# Designing an antibody against a Bacillaceae HMA domain

This site on an HMA domain-containing protein from Bacillaceae poses a chemical problem. It is rich in acidic side chains, with basic and hydrophobic ones scattered among them, across a helix, strands and loops. A binder must offset the cost of stripping water from those charges while fitting the surfaces between them.

Target sequence: MAEKTIYVREAVDGKPIQEIENILNQMNGIERVLIDTDDGEVKIEFDEEKVSTDQIISALKQHEFHL

Starting antibody Fv: VH: QVQLQESGPGLVKPSETLSLTCTVSGGPKVPGYPDWGWIRQPPGKGLEWIGSIYQGETIYYNPSLKSRVTISVDTSKNQFSLKMNSMTAADTAVYYCAREEYVLRFRGGRYPSFYIKYWGQGTLVTVSS VL: QSALTQPPSVSGAPGQRVAISCTGSSANVGALNDVHWYQQLPRTAPKLLIYGNYYRPSGVPDRFSGSQSGTSASLVITGLQPEDEADYFCQSIEGESQYLVFGTGTKVTVL

Folding the sequences together gives this model.
């Protein structure tokens, strides 16, 4: 089990956050996500045997999020 | 900065209905993300969750209060409200509105989970007999 | 209805370590439920202290730490300071009921 904190510029508003949820929900190995809407902080807890930080970051960038 | 301000009467007669409003400033508009809720605290006692708006769509209530509580939203005024019927002396408390951030759980996550990012300053409601 | 159980009070001298437990029933609070902690200074509203079991918001000193194991969570204060004298509440969700539940509260006294 690993944790990665990233900052997503759009993660301060409802619709972008819902998109992030939908993207991450399609990935295998994501366990828990905590978003702070004040600064777009996204804490991602995941099973590193199933998914990598590079895969998570790539998925978000493919959907036009700014990291 | 997000700021939350409770407003409403400080004194309610037994059997009457409490109406409180929370006005939100400096942040996302109600009812969007993040989530919003109501908590109360009887003087000198612990915290009791009353209810929360989840993802702007679903309202969850404390089962022990559900039969007499209604939470509603006025997005045009950035406000959300609490109505609690049939007040008794046991309902005397400081009432807080709250801004909540929810936790996304992807394994075993059938239920919403929240933490409270910001609390209002609180308003004392006394039920006098 | 249900509350998470906390000791009513704990105390320590300045510089010491205190720990506050937060315990739920096995039916209502499991390893998958998130535990959050709030500090309530006298005559003030509560303030977020720890979220997601372990994470500290900006501005919370690292002498505050949280952990979870099974149906129990713990808040630890090391290097206890006079300004830490407050009430502390844990919070999680209750099992299948989909509602937010607080602990019974713990008063920390600094001797």
């Amino acid at each position: 089990m690993a944790e990665k904190t990233i900052y997503v510029r759009e993660a301060v508003d409802g619709k972008p956050i819902q998109e992030i949820e939908n993207i991450l929900n399609q990935m295998n190995g994501i366990e828990r996500v905590l978003i702070d809407t004040d600064d777009g902080e996204v804490k991602i807890e995941f099973d590193e045997e199933k998914v990598s930080t590079d895969q998570i970051i790539s998925a978000l960038k493919q959907h036009e999020f700014h990291l | 900065q997000v700021q939350l301000q409770e407003s409403g009467p400080g004194l309610v007669k037994p059997s009457e209905t409490l109406s409180l409003t929370c006005t939100v400033s400096g942040g996302p508009k109600v009812p969007g993300y993040p989530d919003w809720g109501w908590i109360r605290q009887p003087p000198g006692k612990g915290l009791e969750w009353i209810g929360s708006i989840y993802q702007g769509e679903t309202i969850y209530y404390n089962p022990s209060l559900k039969s007499r509580v209604t939470i509603s939203v006025d997005t045009s005024k950035n406000q959300f409200s609490l109505k609690m019927n049939s007040m008794t002396a046991a309902d005397t408390a400081v009432y807080y509105c709250a801004r909540e951030e929810y936790v996304l759980r992807f394994r075993g996550g059938r239920y919403p989970s929240f933490y409270i990012k910001y609390w209002g300053q609180g308003t004392l409601v006394t039920v006098s007999s | 209805q249900s509350a998470l159980t906390q000791p009513p009070s704990v105390s320590g001298a300045p510089g010491q370590r205190v720990a506050i437990s937060c315990t739920g029933s096995s039916a209502n609070v499991g390893a998958l439920n998130d535990v959050h902690w709030y500090q309530q200074l006298p005559r003030t509203a509560p303030k977020l202290l720890i979220y997601g079991n372990y994470y500290r918001p900006s501005g919370v000193p690292d002498r505050f730490s949280g952990s979870q194991s099974g149906t129990s969570a713990s808040l630890v204060i090391t290097g206890l300071q006079p300004e830490d004298e407050a009430d502390y509440f844990c919070q999680s969700i209750e099992g299948e009921s989909q509602y937010l539940v607080f602990g019974t509260g713990t008063k920390v006294t600094v001797l």

All structures and binding effects here are computed predictions, not measurements. HC and LC mark the antibody's heavy and light chains, each numbered sequentially, and residues without either label belong to the target. Each variant is built on the baseline, the best design so far.

## Variant 1: HC P34M, F106K and Y118K

Problem: What happens with methionine in CDR-H1 and lysines in place of two CDR-H3 aromatics?

Solution: The variant is predicted to bind far more weakly. HC Lys106 keeps the backbone hydrogen bond to Glu31 but loses the phenylalanine's contacts with Leu24, Asn25 and Val33. HC Lys118 gives up the tyrosine's hydrogen bond to Asp38, and HC Met34 only grazes the target. Lysine apparently replaces neither ring well, though the blame cannot be divided.

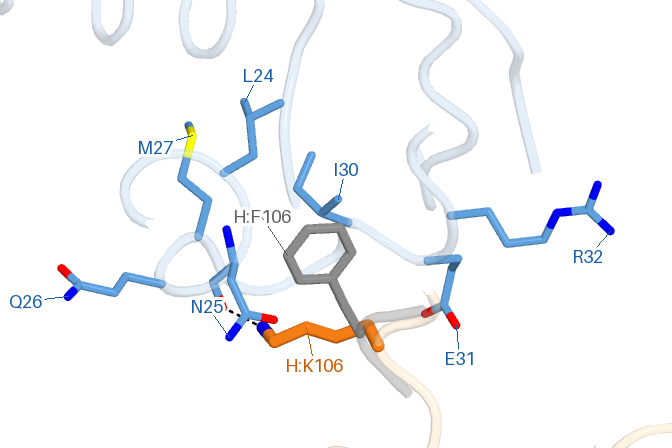
HC F106K near Leu24, Asn25, Ile30 and Glu31, with the old side chain gray, the new one orange and target residues blue. Dashes in these pictures mark polar contacts in a single prediction; a bond that most other predictions lack is treated as absent in the text.

## Variant 2: HC F106V

Problem: Can a small hydrophobic residue stand in for this CDR-H3 ring?

Solution: Predicted affinity is essentially unchanged. HC Val106 no longer reaches Leu24 or Val33, but it touches Asn25, Ile30 and Glu31 and keeps the backbone bond. The ring seems dispensable, although the baseline stays.

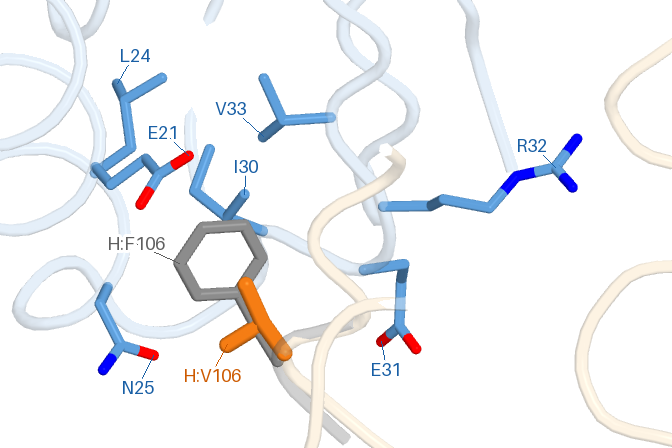
HC F106V beside Asn25, Ile30, Glu31 and Val33.

## Variant 3: HC L104F, HC Y118R and LC N53L

Problem: How do two CDR-H3 substitutions combine with leucine in CDR-L2?

Solution: The predicted effect is neutral. HC Phe104 keeps the backbone bond to Val33 and extends its reach to Ile17 and Ile35. HC Arg118 trades a hydrogen bond with Asp38 for a salt bridge, while LC Leu53 remains peripheral to Arg32. The added contacts bring no net gain.

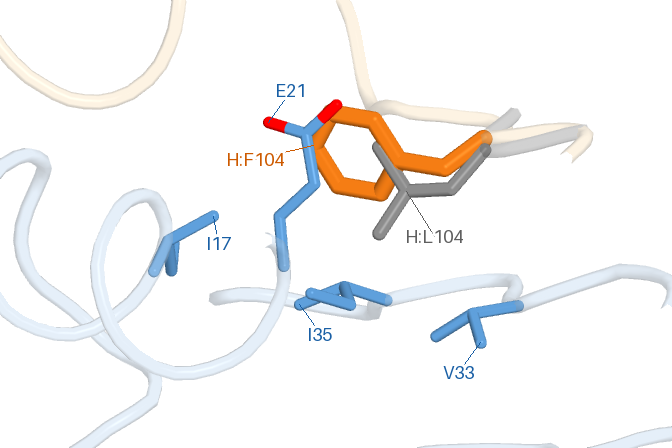
HC L104F among Ile17, Glu21, Val33 and Ile35.

## Variant 4: HC F106R, LC D34Q and LC Y55H

Problem: What follows from changing CDR-H3, CDR-L1 and CDR-L2 together?

Solution: This variant underperforms badly in silico. It yields no reliable model of the complex, so its contacts are unknown. In the baseline, LC Asp34 forms a salt bridge with Arg32, and LC Tyr55 lies against Glu3, Leu34 and Lys43 while hydrogen bonding to Glu45. Disturbing these, or putting charge beside Ile30, could each contribute.

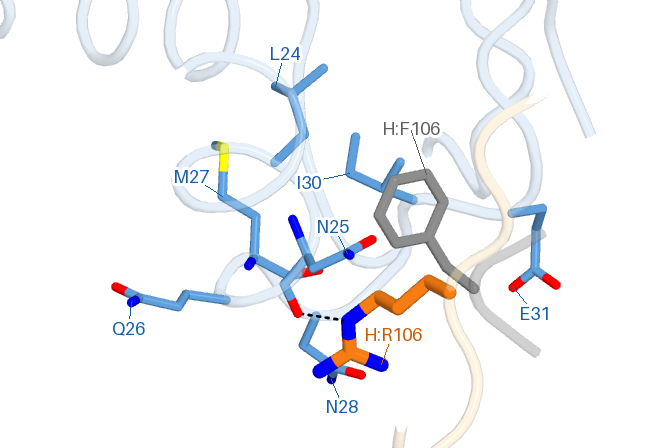
HC F106R near Leu24, Asn25, Ile30 and Glu31.

## Variant 5: HC Y33N, F106K and Y118N

Problem: Can polar side chains replace three aromatics in CDR-H1 and CDR-H3?

Solution: Predicted affinity is lower. HC Asn33 only brushes Gly14, HC Asn118 lets go of Asp38, and HC Lys106 holds just Glu31. HC Gly32 gains a backbone bond to Gly14, apparently too little to repay the lost packing.

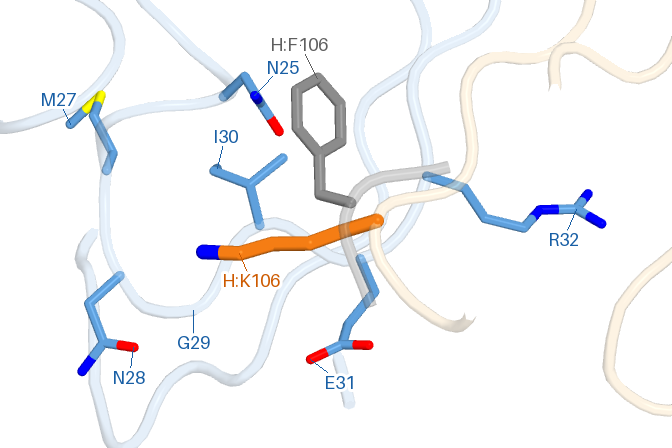
HC F106K beside Asn25, Ile30 and Glu31.

## Variant 6: LC G52D

Problem: What does aspartate do in place of a CDR-L2 glycine?

Solution: This single mutation is predicted to destabilize the complex severely. In the baseline, the backbone of LC Gly52 hydrogen bonds to Arg32. An acid might seem a natural partner for arginine, yet no dependable binding mode emerges. The position may lack room for a side chain or need a backbone shape that glycine permits.

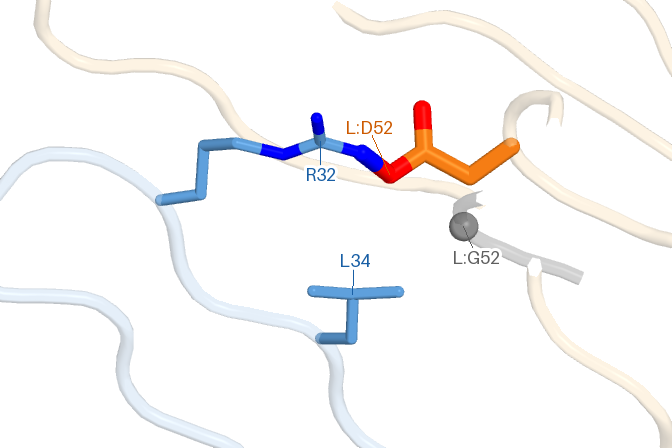
LC G52D next to Arg32 and Leu34.

## Variant 7: HC Y33G, HC L104P and LC Y54W

Problem: How do glycine in CDR-H1, proline in CDR-H3 and tryptophan in CDR-L2 fare?

Solution: The predicted effect is strongly negative, and the antibody's placement is too uncertain to read contacts. Proline lacks an amide hydrogen, so it could disrupt the backbone pairing of HC Leu104 with Val33. Removing the ring against Gly14, or enlarging the one near Arg32 and Glu45, may also matter.

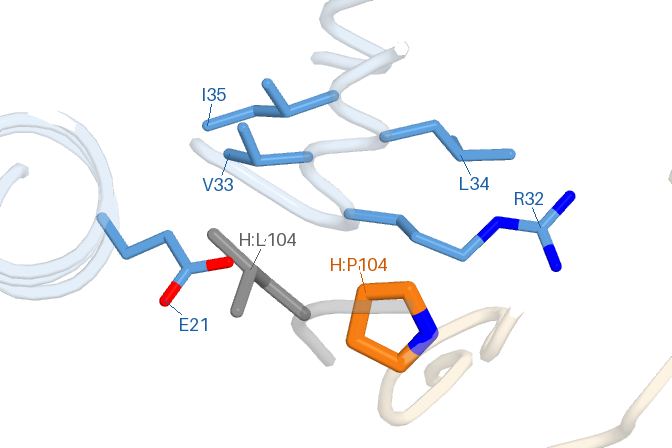
HC L104P near Glu21, Val33 and Ile35.

## Variant 8: HC Y33H, E101P and V103D

Problem: What if histidine enters CDR-H1 while proline and aspartate enter CDR-H3?

Solution: Much weaker binding is predicted. HC Pro101 removes a like-charge approach to Asp36 but sacrifices the glutamate's hydrogen bonds to Thr37. HC Asp103 loses contact with Arg32, and HC His33 shifts from Gly14 to Val12. HC Phe106 also loses its backbone bond to Glu31, and HC Tyr118 releases Asp38, suggesting a disturbance along the whole loop.

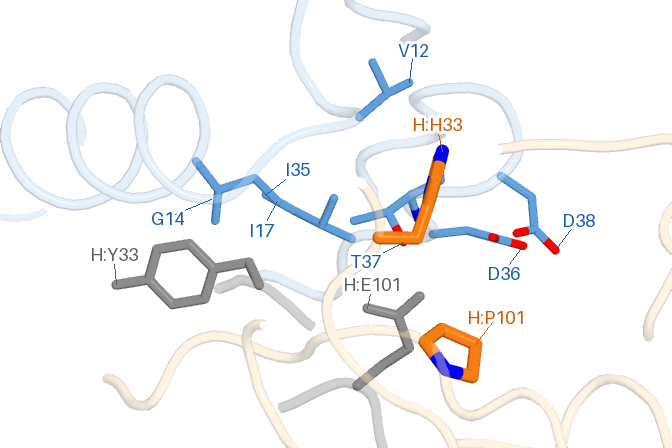
HC E101P and Y33H around Val12, Gly14, Asp36 and Thr37.

## Variant 9: HC Y102W, HC F106P and LC Y51N

Problem: What comes of tryptophan and proline in CDR-H3, plus asparagine in the LC framework?

Solution: Predicted affinity is far lower. HC Pro106 touches Asn25 and Val33 but lacks the backbone bond to Glu31. HC Trp102 meets Ile17 instead of Glu21, and LC Asn51 scarcely reaches Leu34, which the tyrosine covered. Lost backbone pairing and lost hydrophobic cover are both plausible causes.

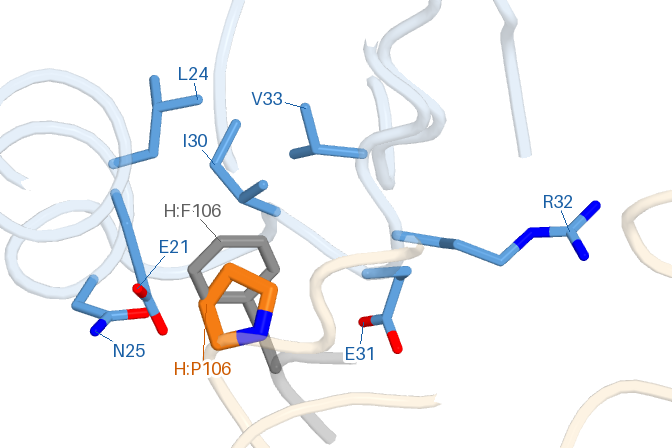
HC F106P beside Asn25, Glu31 and Val33.

## Variant 10: HC Y102R

Problem: What does arginine do in place of this CDR-H3 tyrosine?

Solution: The variant is predicted to bind more tightly and becomes the baseline. Where the tyrosine merely rested against Glu21, HC Arg102 forms a salt bridge, so matching this acidic helix residue with a positive charge probably helps. HC Tyr33 also gains contact with Asp13, and HC Arg110 with Asn25.

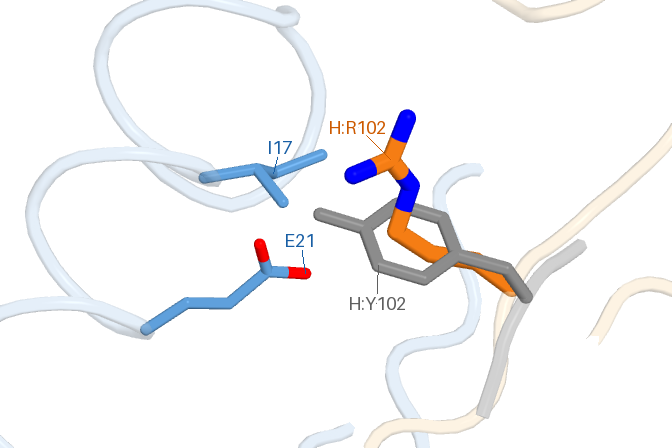
HC Y102R near Ile17 and Glu21.

## Variant 11: HC V30S

Problem: Does a small polar residue in CDR-H1 make a difference?

Solution: Predicted affinity stays about level. HC Val30 has no lasting target contact, and serine only skims Val12. HC Tyr33 loses Asp13 and Gly14, and HC Arg110 loses Asn25, which suggests these contacts contribute little.

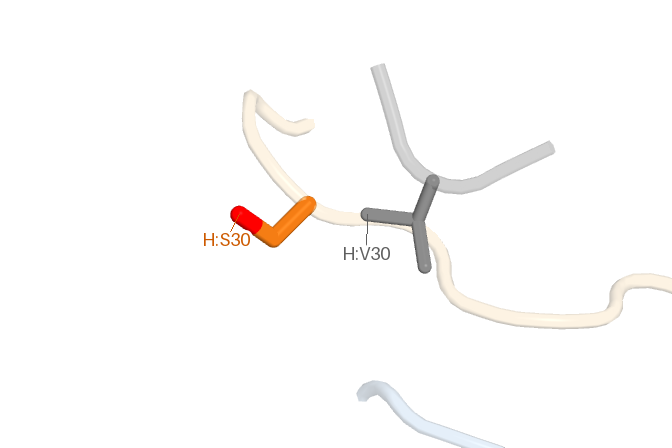
HC V30S, with the old binder laid onto the new pose and no target residue close enough to draw.

## Variant 12: HC R105I, HC R110P and LC Y54K

Problem: What happens when CDR-H3 gives up two arginines and CDR-L2 gains a lysine?

Solution: The combination is predicted to destabilize the complex. HC Ile105 relieves a like-charge approach to Arg32 but hardly contacts it. HC Pro110 forfeits a salt bridge to Glu21 and a hydrogen bond to Asn22. LC Lys54 exchanges hydrogen bonds with Arg32 and Glu45 for a salt bridge to Glu3. HC Val103 also leaves Arg32, and together the losses seem to outweigh the gains.

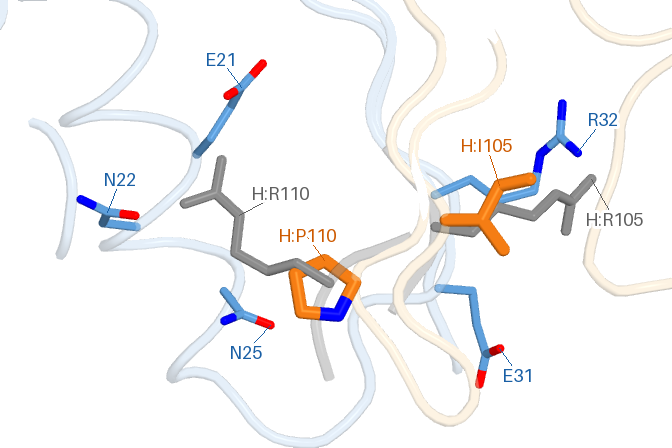
HC R110P and R105I near Glu21, Asn22, Asn25 and Arg32.

## Variant 13: HC P34H, F106L and P112Y

Problem: What if prolines in CDR-H1 and CDR-H3 give way to rings, and HC Phe106 to leucine?

Solution: This variant outperforms the baseline in silico and replaces it. Neither proline engaged the target steadily, whereas HC His34 hydrogen bonds to Thr37 and HC Tyr112 to Glu21, each also lying against its partner. HC Leu106 keeps the backbone bond to Glu31, and HC Arg107 gains a backbone bond and salt bridge there. The new polar contacts plausibly help, but no mutation can be credited alone.

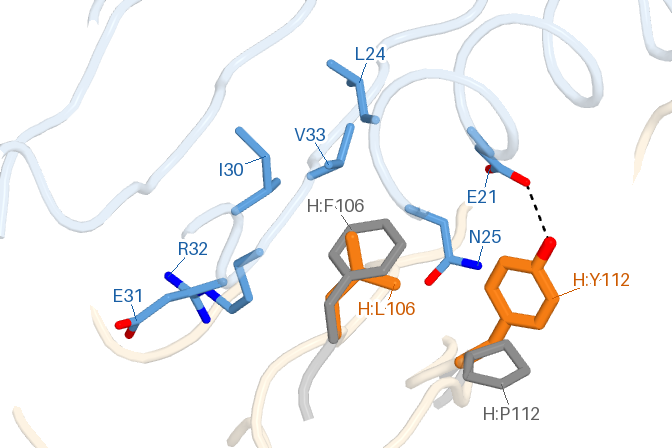
HC F106L and P112Y near Glu21, Asn25, Ile30 and Glu31.

## Variant 14: HC R110P, LC A31D and LC S97D

Problem: How does proline in CDR-H3 combine with aspartates in CDR-L1 and CDR-L3?

Solution: No clear change in affinity is predicted. HC Pro110 again drops the bonds to Glu21 and Asn22, and neither LC position engages the target before or after. Perhaps HC Tyr112, now bonded to Glu21, makes the arginine less necessary.

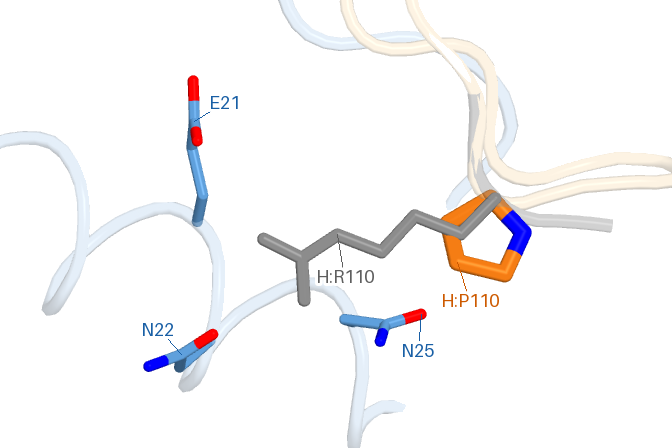
HC R110P near Glu21, Asn22 and Asn25.

## Variant 15: HC R105I, LC Y54K and LC G95R

Problem: What do the other two mutations of variant 12 do here, alongside arginine in CDR-L3?

Solution: The variant matches the baseline in silico. HC Ile105 sheds both repulsion and packing at Arg32, LC Lys54 again swaps Arg32 and Glu45 for Glu3, and LC Arg95 finds no partner. LC Tyr55 adds a hydrogen bond to Glu3. These trades may cancel, and the cost in variant 12 may depend on the combination or the earlier baseline.

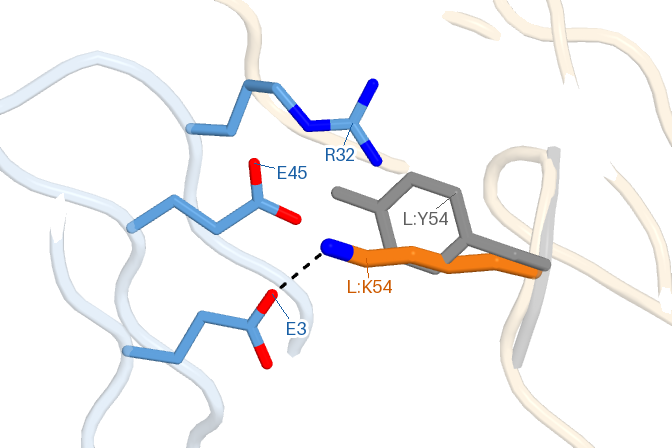
LC Y54K among Glu3, Arg32 and Glu45.

## Variant 16: HC H34N, HC Y118F and LC Y55V

Problem: What results from asparagine in CDR-H1 and nonpolar replacements for tyrosines in CDR-H3 and CDR-L2?

Solution: The predicted effect is large and negative. HC Asn34 turns from Thr37 to Asp13 and Gly14. Lacking a hydroxyl, HC Phe118 cannot hydrogen bond to Asp38, and LC Val55 loses Glu45 and Leu34. HC Arg99 also releases Thr37 and Asp38, and HC Glu101 loses its bond to the Thr37 backbone, suggesting that these contacts support one another.

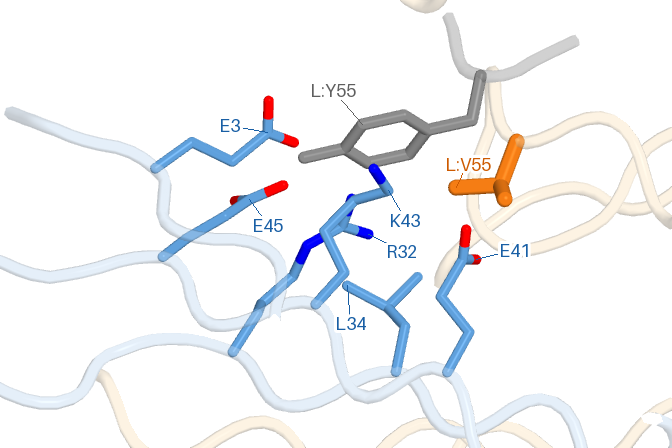
LC Y55V near Leu34, Lys43 and Glu45.

## Variant 17: LC N33T

Problem: Does exchanging one small polar residue for another in CDR-L1 matter?

Solution: Predicted affinity holds steady. Neither side chain makes a persistent target contact, which probably explains the indifference.

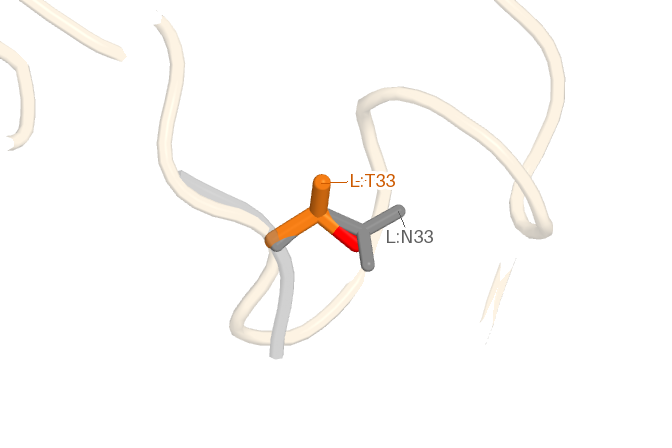
LC N33T, with no target residue close enough to draw.

## What this target wants

The best design is variant 13, carrying HC P34H, Y102R, F106L and P112Y. It is predicted to bind far more tightly than the starting antibody, with a confidently modelled interface.

Final sequence: VH: QVQLQESGPGLVKPSETLSLTCTVSGGPKVPGYHDWGWIRQPPGKGLEWIGSIYQGETIYYNPSLKSRVTISVDTSKNQFSLKMNSMTAADTAVYYCAREERVLRLRGGRYYSFYIKYWGQGTLVTVSS VL: QSALTQPPSVSGAPGQRVAISCTGSSANVGALNDVHWYQQLPRTAPKLLIYGNYYRPSGVPDRFSGSQSGTSASLVITGLQPEDEADYFCQSIEGESQYLVFGTGTKVTVL

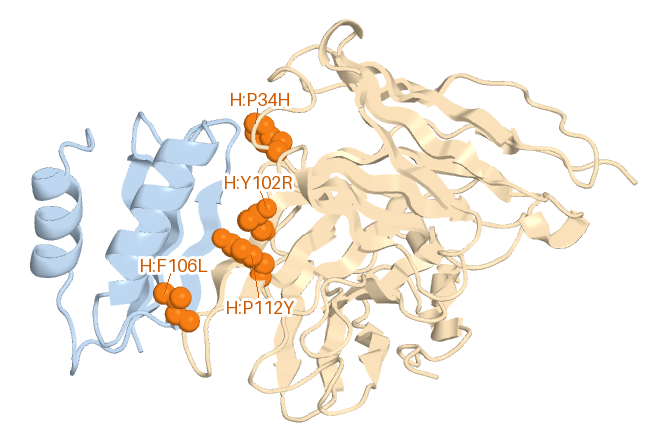
The final complex, with the target pale blue, the binder pale orange and side chains that differ from the start as orange spheres.

The predictions favor a CDR-H3 that pairs its backbone with the target's strand, through HC Leu104 at Val33 and HC Leu106 and Arg107 at Glu31. Hydrophobic side chains suit HC positions 104 and 106, with some freedom in size.

They also favor positive charges and hydrogen bond donors facing the acids: HC Arg110 and Tyr112 at Glu21, HC Arg107 at Glu31, and HC Arg99, Lys117 and Tyr118 around Asp36 and Asp38. HC Arg102 is the only isolated predicted gain, although its salt bridge is not among the final model's contacts. HC His34 and Glu101 hold Thr37. On the LC side, Arg32 is met by LC Asp34 and Gly52, while LC Tyr51 and Tyr55 cover Leu34, the latter also bonding to Glu45.

The clearest thing to avoid is aspartate at LC position 52. With less certainty, since these mutations come in combinations, the predictions disfavor proline at HC 101, 104 or 106, positive charge at HC 106, and replacing LC Tyr51 or Tyr55 with smaller residues.